Designing a nanobody against a DUF4279 protein

The target is a DUF4279 domain-containing protein from Caryophanon tenue. Its site spans loops and helices, where acidic side chains border a hydrophobic patch.

Target sequence: MAQTTLYAYLQFRGNDDFPLEVVTERLGIEPTTTWKVGDRVREIMPLERFYTSWEYKVAKRETRYVEDVLQPIYDLFSTKATMICALKEELQMDVHIALVMEVEQGDMPGFEVTAAYSQFLSSIGASLDVDMYIYPFEEREMDA

Starting nanobody: EVQLVESGGGLVQAGGSLRLSCVASGITLSDYSNAWYRQPPGNERDWVATIYKEKPYYADSVKGRFTVSRDNAKNTLYLQMNSLEPEDTATYYCWDRKNKIWGQGTLVTVSS

All structures and binding effects here are computed, not measured, and may be mistaken. Numbering runs sequentially along each chain, not by an antibody scheme.

At the start, the binder's CDR2 loop covers target Pro19, Val22 and Leu91. Framework Trp47 lies against target Glu21, Val22 and Glu25, while CDR3 reaches target Asp17, Lys36 and Asp39. Each variant is made from the best design so far, the incumbent.

What happens if we mutate Tyr52 to Asn in CDR2? The tyrosine hydrogen-bonds to target Asp16 and rests against Phe18, Pro19 and Leu91.

Prediction: The modelled interaction gets weaker, and no reliable pose emerges. Asparagine is probably too small and polar to cover this patch.

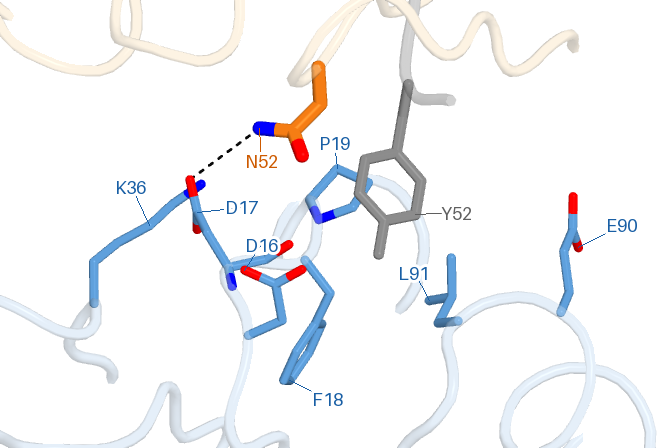
Tyr52 to Asn, with the old side chain gray, the new one orange, and target residues including Asp16, Pro19 and Leu91 blue. The close-ups each come from a single predicted structure, whose polar contacts are dashed; a bond that most other predictions lack is treated as absent in the text.

And Tyr52 to Trp, replacing the same ring over target Asp16, Phe18, Pro19 and Leu91?

Prediction: This is expected to improve binding and becomes the incumbent. Trp52 keeps those neighbours and adds target Asp17, which replaces Asp16 as its hydrogen-bond partner. The indole plausibly offers broader cover along with a donor. Target Asp39 also switches its salt bridge from binder Lys100 to Arg97.

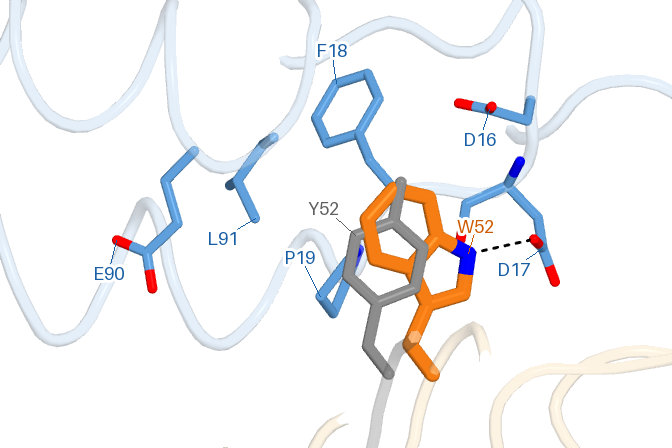
Tyr52 to Trp beside target Asp16, Asp17, Phe18, Pro19 and Leu91.

In CDR1, Ser33 hydrogen-bonds to target Asp17 and Lys36. What does Ser33 to His do?

Prediction: It destabilizes the modelled complex. Histidine bonds to both partners and reaches target Pro19, but binder Thr50 loses its bond to target Glu21, and Trp52 its contact with target Asp16. The added bulk may displace CDR2.

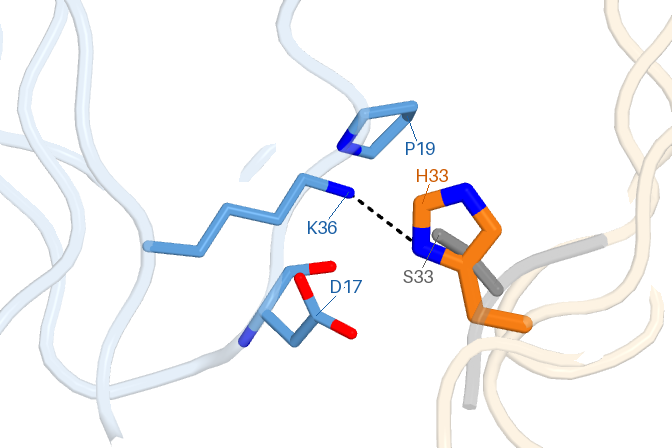
Ser33 to His near target Asp17, Pro19 and Lys36.

What about Tyr58 to Asn in CDR2 with Lys100 to Asn in CDR3, where neither old residue now touches the target consistently?

Prediction: The modelled interaction gets stronger, and both mutations are kept. Neither asparagine makes a lasting contact. Binder Lys53 gains a hydrogen bond to target Gln92, Arg97 moves its salt bridge from target Asp39 to Glu21, and Ser33 releases target Lys36. The benefit seems indirect and cannot be assigned to either mutation.

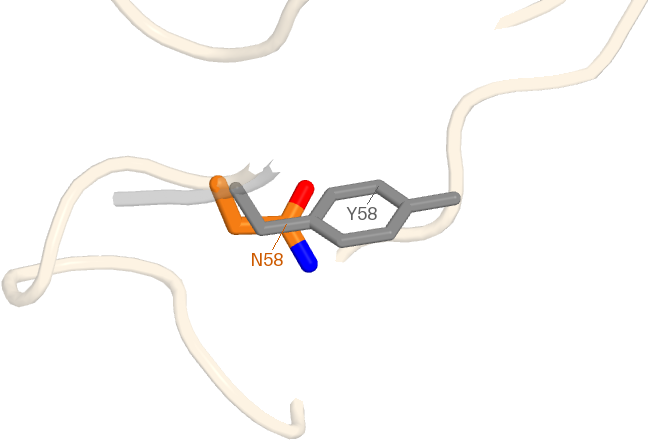
Tyr58 to Asn, with no target residue near enough to draw.

Thr50 in CDR2 sits against target Pro19 and hydrogen-bonds to Glu21. How does Thr50 to Ile fare?

Prediction: Computed binding is essentially unchanged, so the incumbent stays. Isoleucine touches both residues without the hydrogen bond. New bonds from binder Tyr37 to target Glu21 and from binder Tyr57 to target Glu90 may compensate.

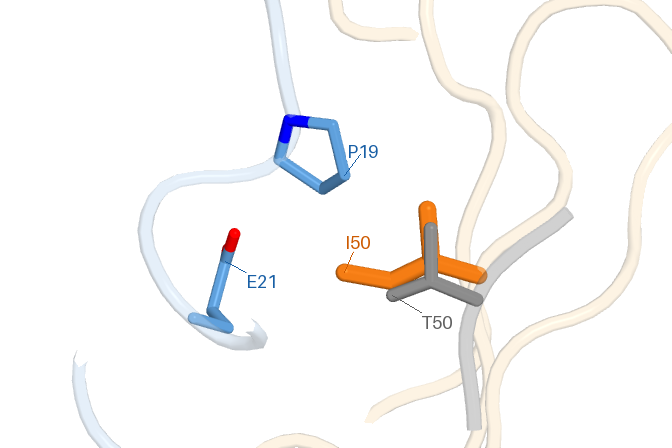
Thr50 to Ile beside target Pro19 and Glu21.

Suppose we combine Ala35 to Arg in CDR1 with Arg97 to Thr in CDR3? Ala35 only grazes target Glu21, while Arg97 forms a salt bridge with it and contacts target Asp17, Pro19 and Lys36.

Prediction: The pair is expected to impair binding greatly. Arg35 takes over the salt bridge, but Thr97 reaches only target Lys36, and binder Thr50 loses its bond to Glu21. Relocating the charge apparently does not replace the long side chain at 97, though Arg35 may carry its own cost.

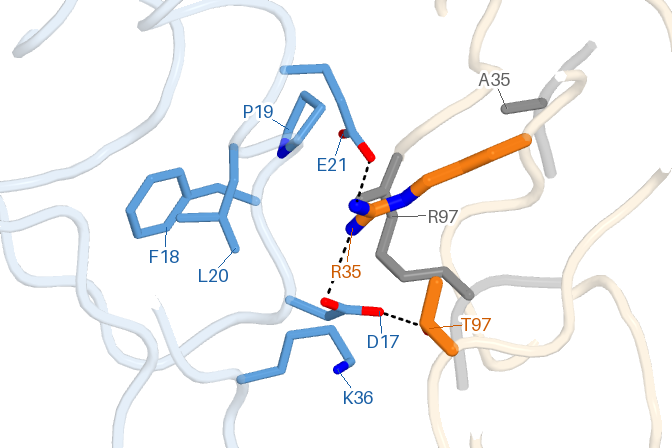
Arg97 to Thr and Ala35 to Arg near target Asp17, Pro19, Glu21 and Lys36.

What follows from Tyr57 to Val with Ala59 to Pro, both in CDR2? Tyr57 lies on target Val22, Glu90 and Leu91, and Ala59 brushes target Glu25.

Prediction: The modelled interaction gets much weaker, with no dependable pose. Valine probably lacks the ring's reach, and proline may distort the backbone.

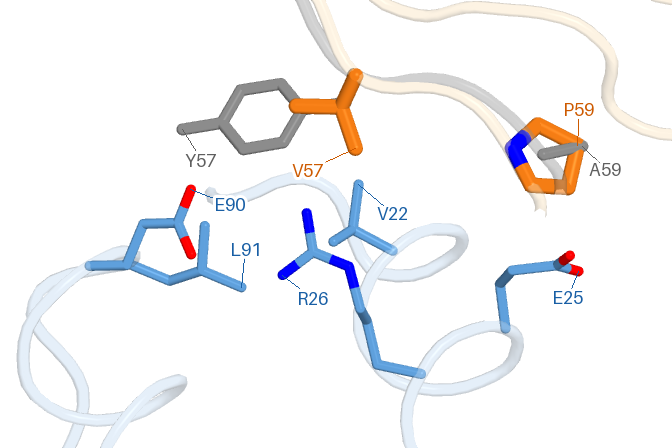
Tyr57 to Val and Ala59 to Pro, overlaid on the earlier pose near target Val22, Glu25, Glu90 and Leu91.

How about Thr50 to Ile, at target Pro19 and Glu21, together with Tyr57 to Gln, at target Val22, Glu90 and Leu91?

Prediction: The computed complex is strongly destabilized, and its arrangement is uncertain. Since Ile50 alone is neutral, suspicion falls on trading an aromatic ring for a flexible, polar glutamine.

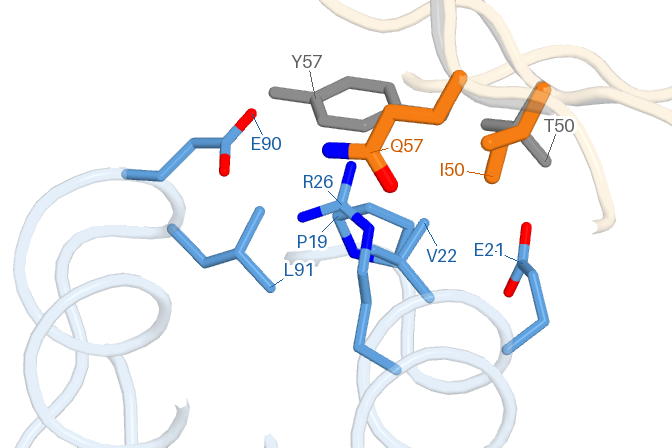
Tyr57 to Gln and Thr50 to Ile, overlaid on the earlier pose near target Pro19, Glu21, Val22 and Leu91.

In CDR3, Arg97 spans target Asp17, Pro19, Glu21 and Lys36, while Asn100 has no regular partner. What if we mutate Arg97 to Gly and Asn100 to Trp?

Prediction: Modelled binding is severely impaired, and the binder cannot be placed reliably. Glycine removes both charge and reach, a likely cause, although the bulky tryptophan may contribute.

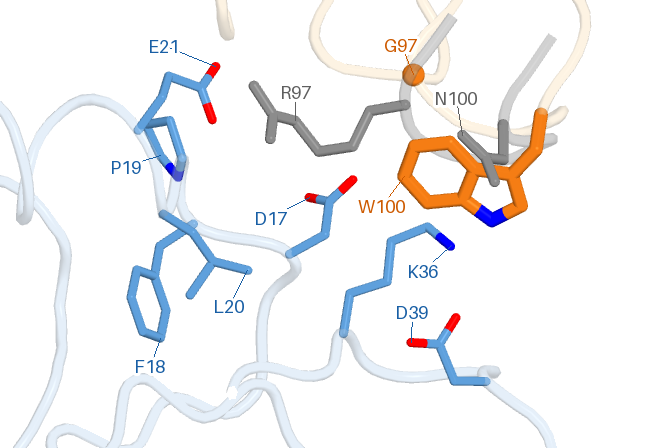
Arg97 to Gly and Asn100 to Trp, overlaid on the earlier pose near target Asp17, Glu21, Lys36 and Asp39.

What do we expect of Tyr57 to Asp with Ala59 to Asn? Again, the ring covers target Val22, Glu90 and Leu91, and the alanine skims Glu25.

Prediction: A far weaker modelled interaction results, without a settled pose. Aspartate would uncover the hydrophobic residues and might repel target Glu90. The share due to Asn59 is unknown.

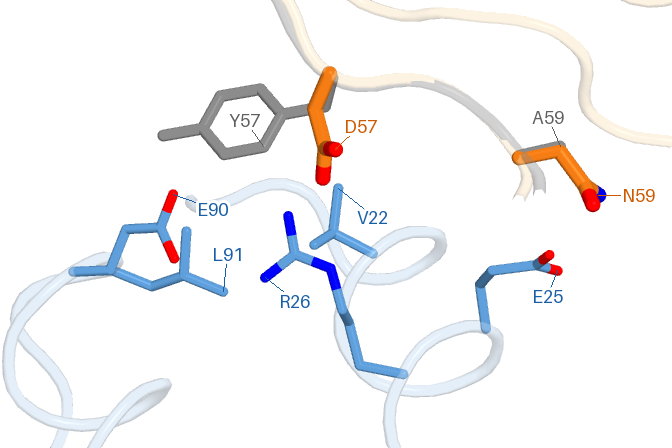
Tyr57 to Asp and Ala59 to Asn, overlaid on the earlier pose near target Val22, Glu25, Glu90 and Leu91.

Trp95 in CDR3 makes only glancing contact with target Glu21. What does Trp95 to Gln bring?

Prediction: It is expected to destabilize the complex and is dropped. Gln95 has no persistent target contact, and so small a change in contacts does little to explain the loss.

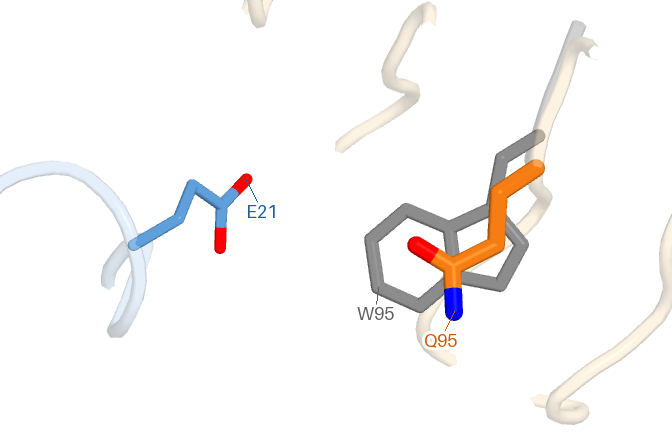
Trp95 to Gln near target Glu21.

What if Arg97 to Glu reverses the charge that pairs with target Glu21 and lies beside Asp17, Pro19 and Lys36?

Prediction: The modelled interaction weakens sharply, leaving no trustworthy pose. This single mutation isolates position 97, where repulsion from the target's two acids probably outweighs any attraction to Lys36.

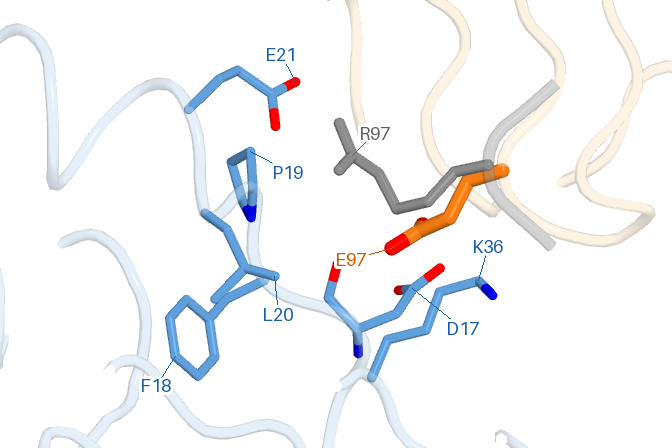
Arg97 to Glu, overlaid on the earlier pose near target Asp17, Glu21 and Lys36.

Binder Thr50 and Arg97 both touch target Pro19 and bond to Glu21. How does Thr50 to Ser with Arg97 to Pro turn out?

Prediction: A large destabilization is computed, with no clear binding geometry. Proline cannot form the salt bridge and may bend CDR3, while serine offers less packing surface.

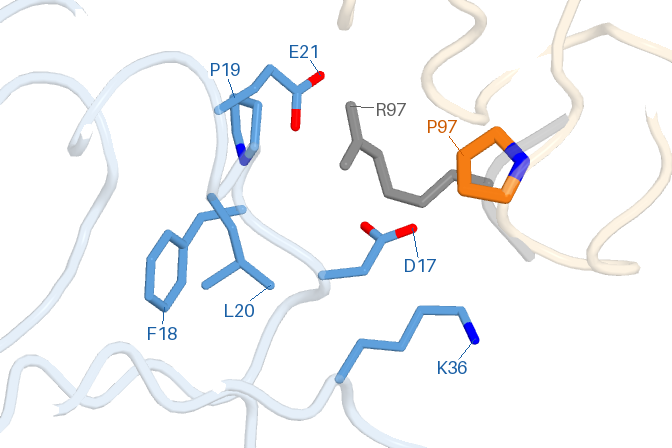
Arg97 to Pro, overlaid on the earlier pose near target Asp17, Pro19 and Glu21.

And Tyr57 to Asn with Lys98 to Trp? The tyrosine contacts target Val22, Glu90 and Leu91, whereas Lys98 in CDR3 scarcely meets target Lys36.

Prediction: These are expected to impair binding heavily, and the pose is unresolved. Losing the ring is again the likely cause, though position 57 never changes alone.

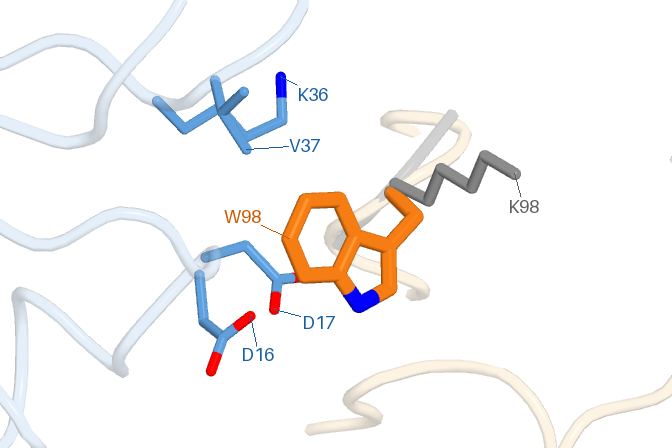
Lys98 to Trp, overlaid on the earlier pose near target Asp16, Asp17, Lys36 and Val37.

What happens when Thr50 to Ile joins Trp95 to Gln? Thr50 touches target Pro19 and hydrogen-bonds to Glu21, which Trp95 just reaches.

Prediction: The pair stabilizes the modelled complex and enters the incumbent. Ile50 lies against Pro19 and Glu21, while Gln95 has no steady partner. Binder Tyr37 and Ser33 gain hydrogen bonds to target Glu21 and Asp17 respectively, and Tyr57 extends onto target Pro19. Separately, one mutation is neutral and the other harmful, so their effects depend on each other. Perhaps removing the tryptophan lets the interface settle around isoleucine.

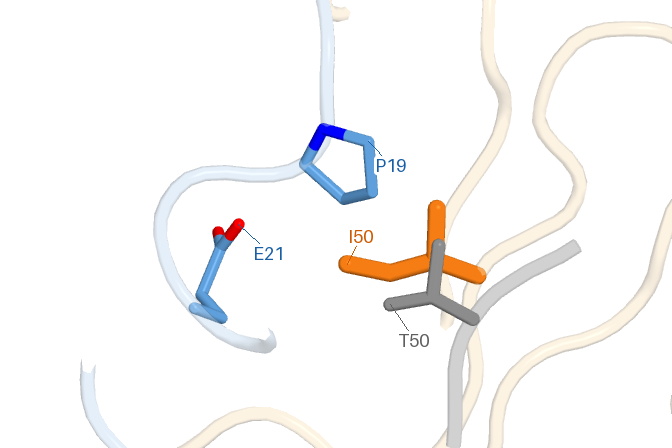
Thr50 to Ile with target Pro19 and Glu21.

Asn58 in CDR2 lies at the fringe of target Glu25. What does Asn58 to Phe change?

Prediction: The modelled interaction gets stronger, and Phe58 is kept. It makes no sustained target contact, but binder Arg97 leaves target Glu21 for a salt bridge with Asp17 and a hydrogen bond to its backbone. Binder Ser33 loses a backbone bond to Asp17. The ring may act indirectly by shaping CDR2.

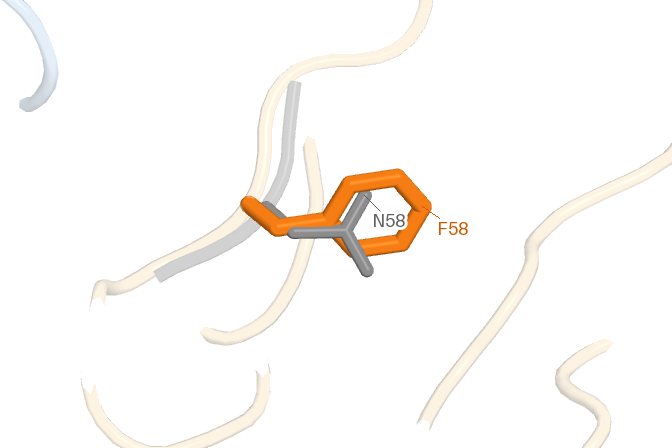
Asn58 to Phe, with no target residue within drawing range.

What of Trp52 to Leu with Ala59 to Tyr? Trp52 covers target Asp16 through Pro19 and Leu91 and hydrogen-bonds to Asp17, while Ala59 grazes target Glu25.

Prediction: Computed binding is greatly impaired, no convincing pose appears, and the incumbent stands. Leucine lacks the indole's breadth and donor, which probably matters, though Tyr59 could also crowd the interface.

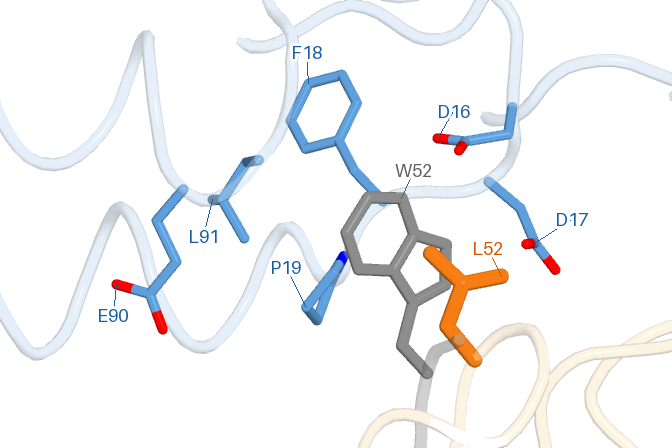
Trp52 to Leu, overlaid on the earlier pose near target Asp17, Phe18, Pro19 and Leu91.

The best design overall carries Thr50 to Ile, Tyr52 to Trp, Tyr58 to Phe, Trp95 to Gln and Lys100 to Asn. Its interface is confidently modelled, and its predicted interaction is far stronger than the starting one.

Final sequence: EVQLVESGGGLVQAGGSLRLSCVASGITLSDYSNAWYRQPPGNERDWVAIIWKEKPYFADSVKGRFTVSRDNAKNTLYLQMNSLEPEDTATYYCQDRKNNIWGQGTLVTVSS

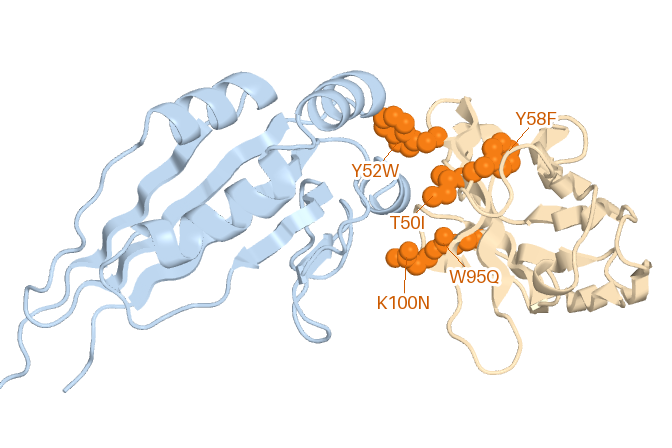
The final complex, with the target pale blue, the binder pale orange, and side chains that differ from the start as orange spheres.

So what does this target want? The predictions favor aromatic cover from CDR2: tryptophan at 52 over target Phe18, Pro19 and Leu91, bonding to Asp17, and tyrosine at 57 over target Val22 and Leu91, bonding to Glu90. They also favor positive charges and donors facing the acids, with binder Arg97 at target Asp17, Lys53 at target Asp16, and Tyr37 at target Glu21. Binder Trp47 covers target Val22 and Glu25, though it, Tyr37 and Lys53 are never varied.

Around this core, the predictions prefer small serine over histidine at 33, isoleucine at 50 paired with glutamine at 95, and phenylanine at 58 despite its lack of steady contact. They argue against shrinking position 52 or placing an acid at 97, and every variant that gives up Tyr57 or Arg97 is predicted to bind much more weakly.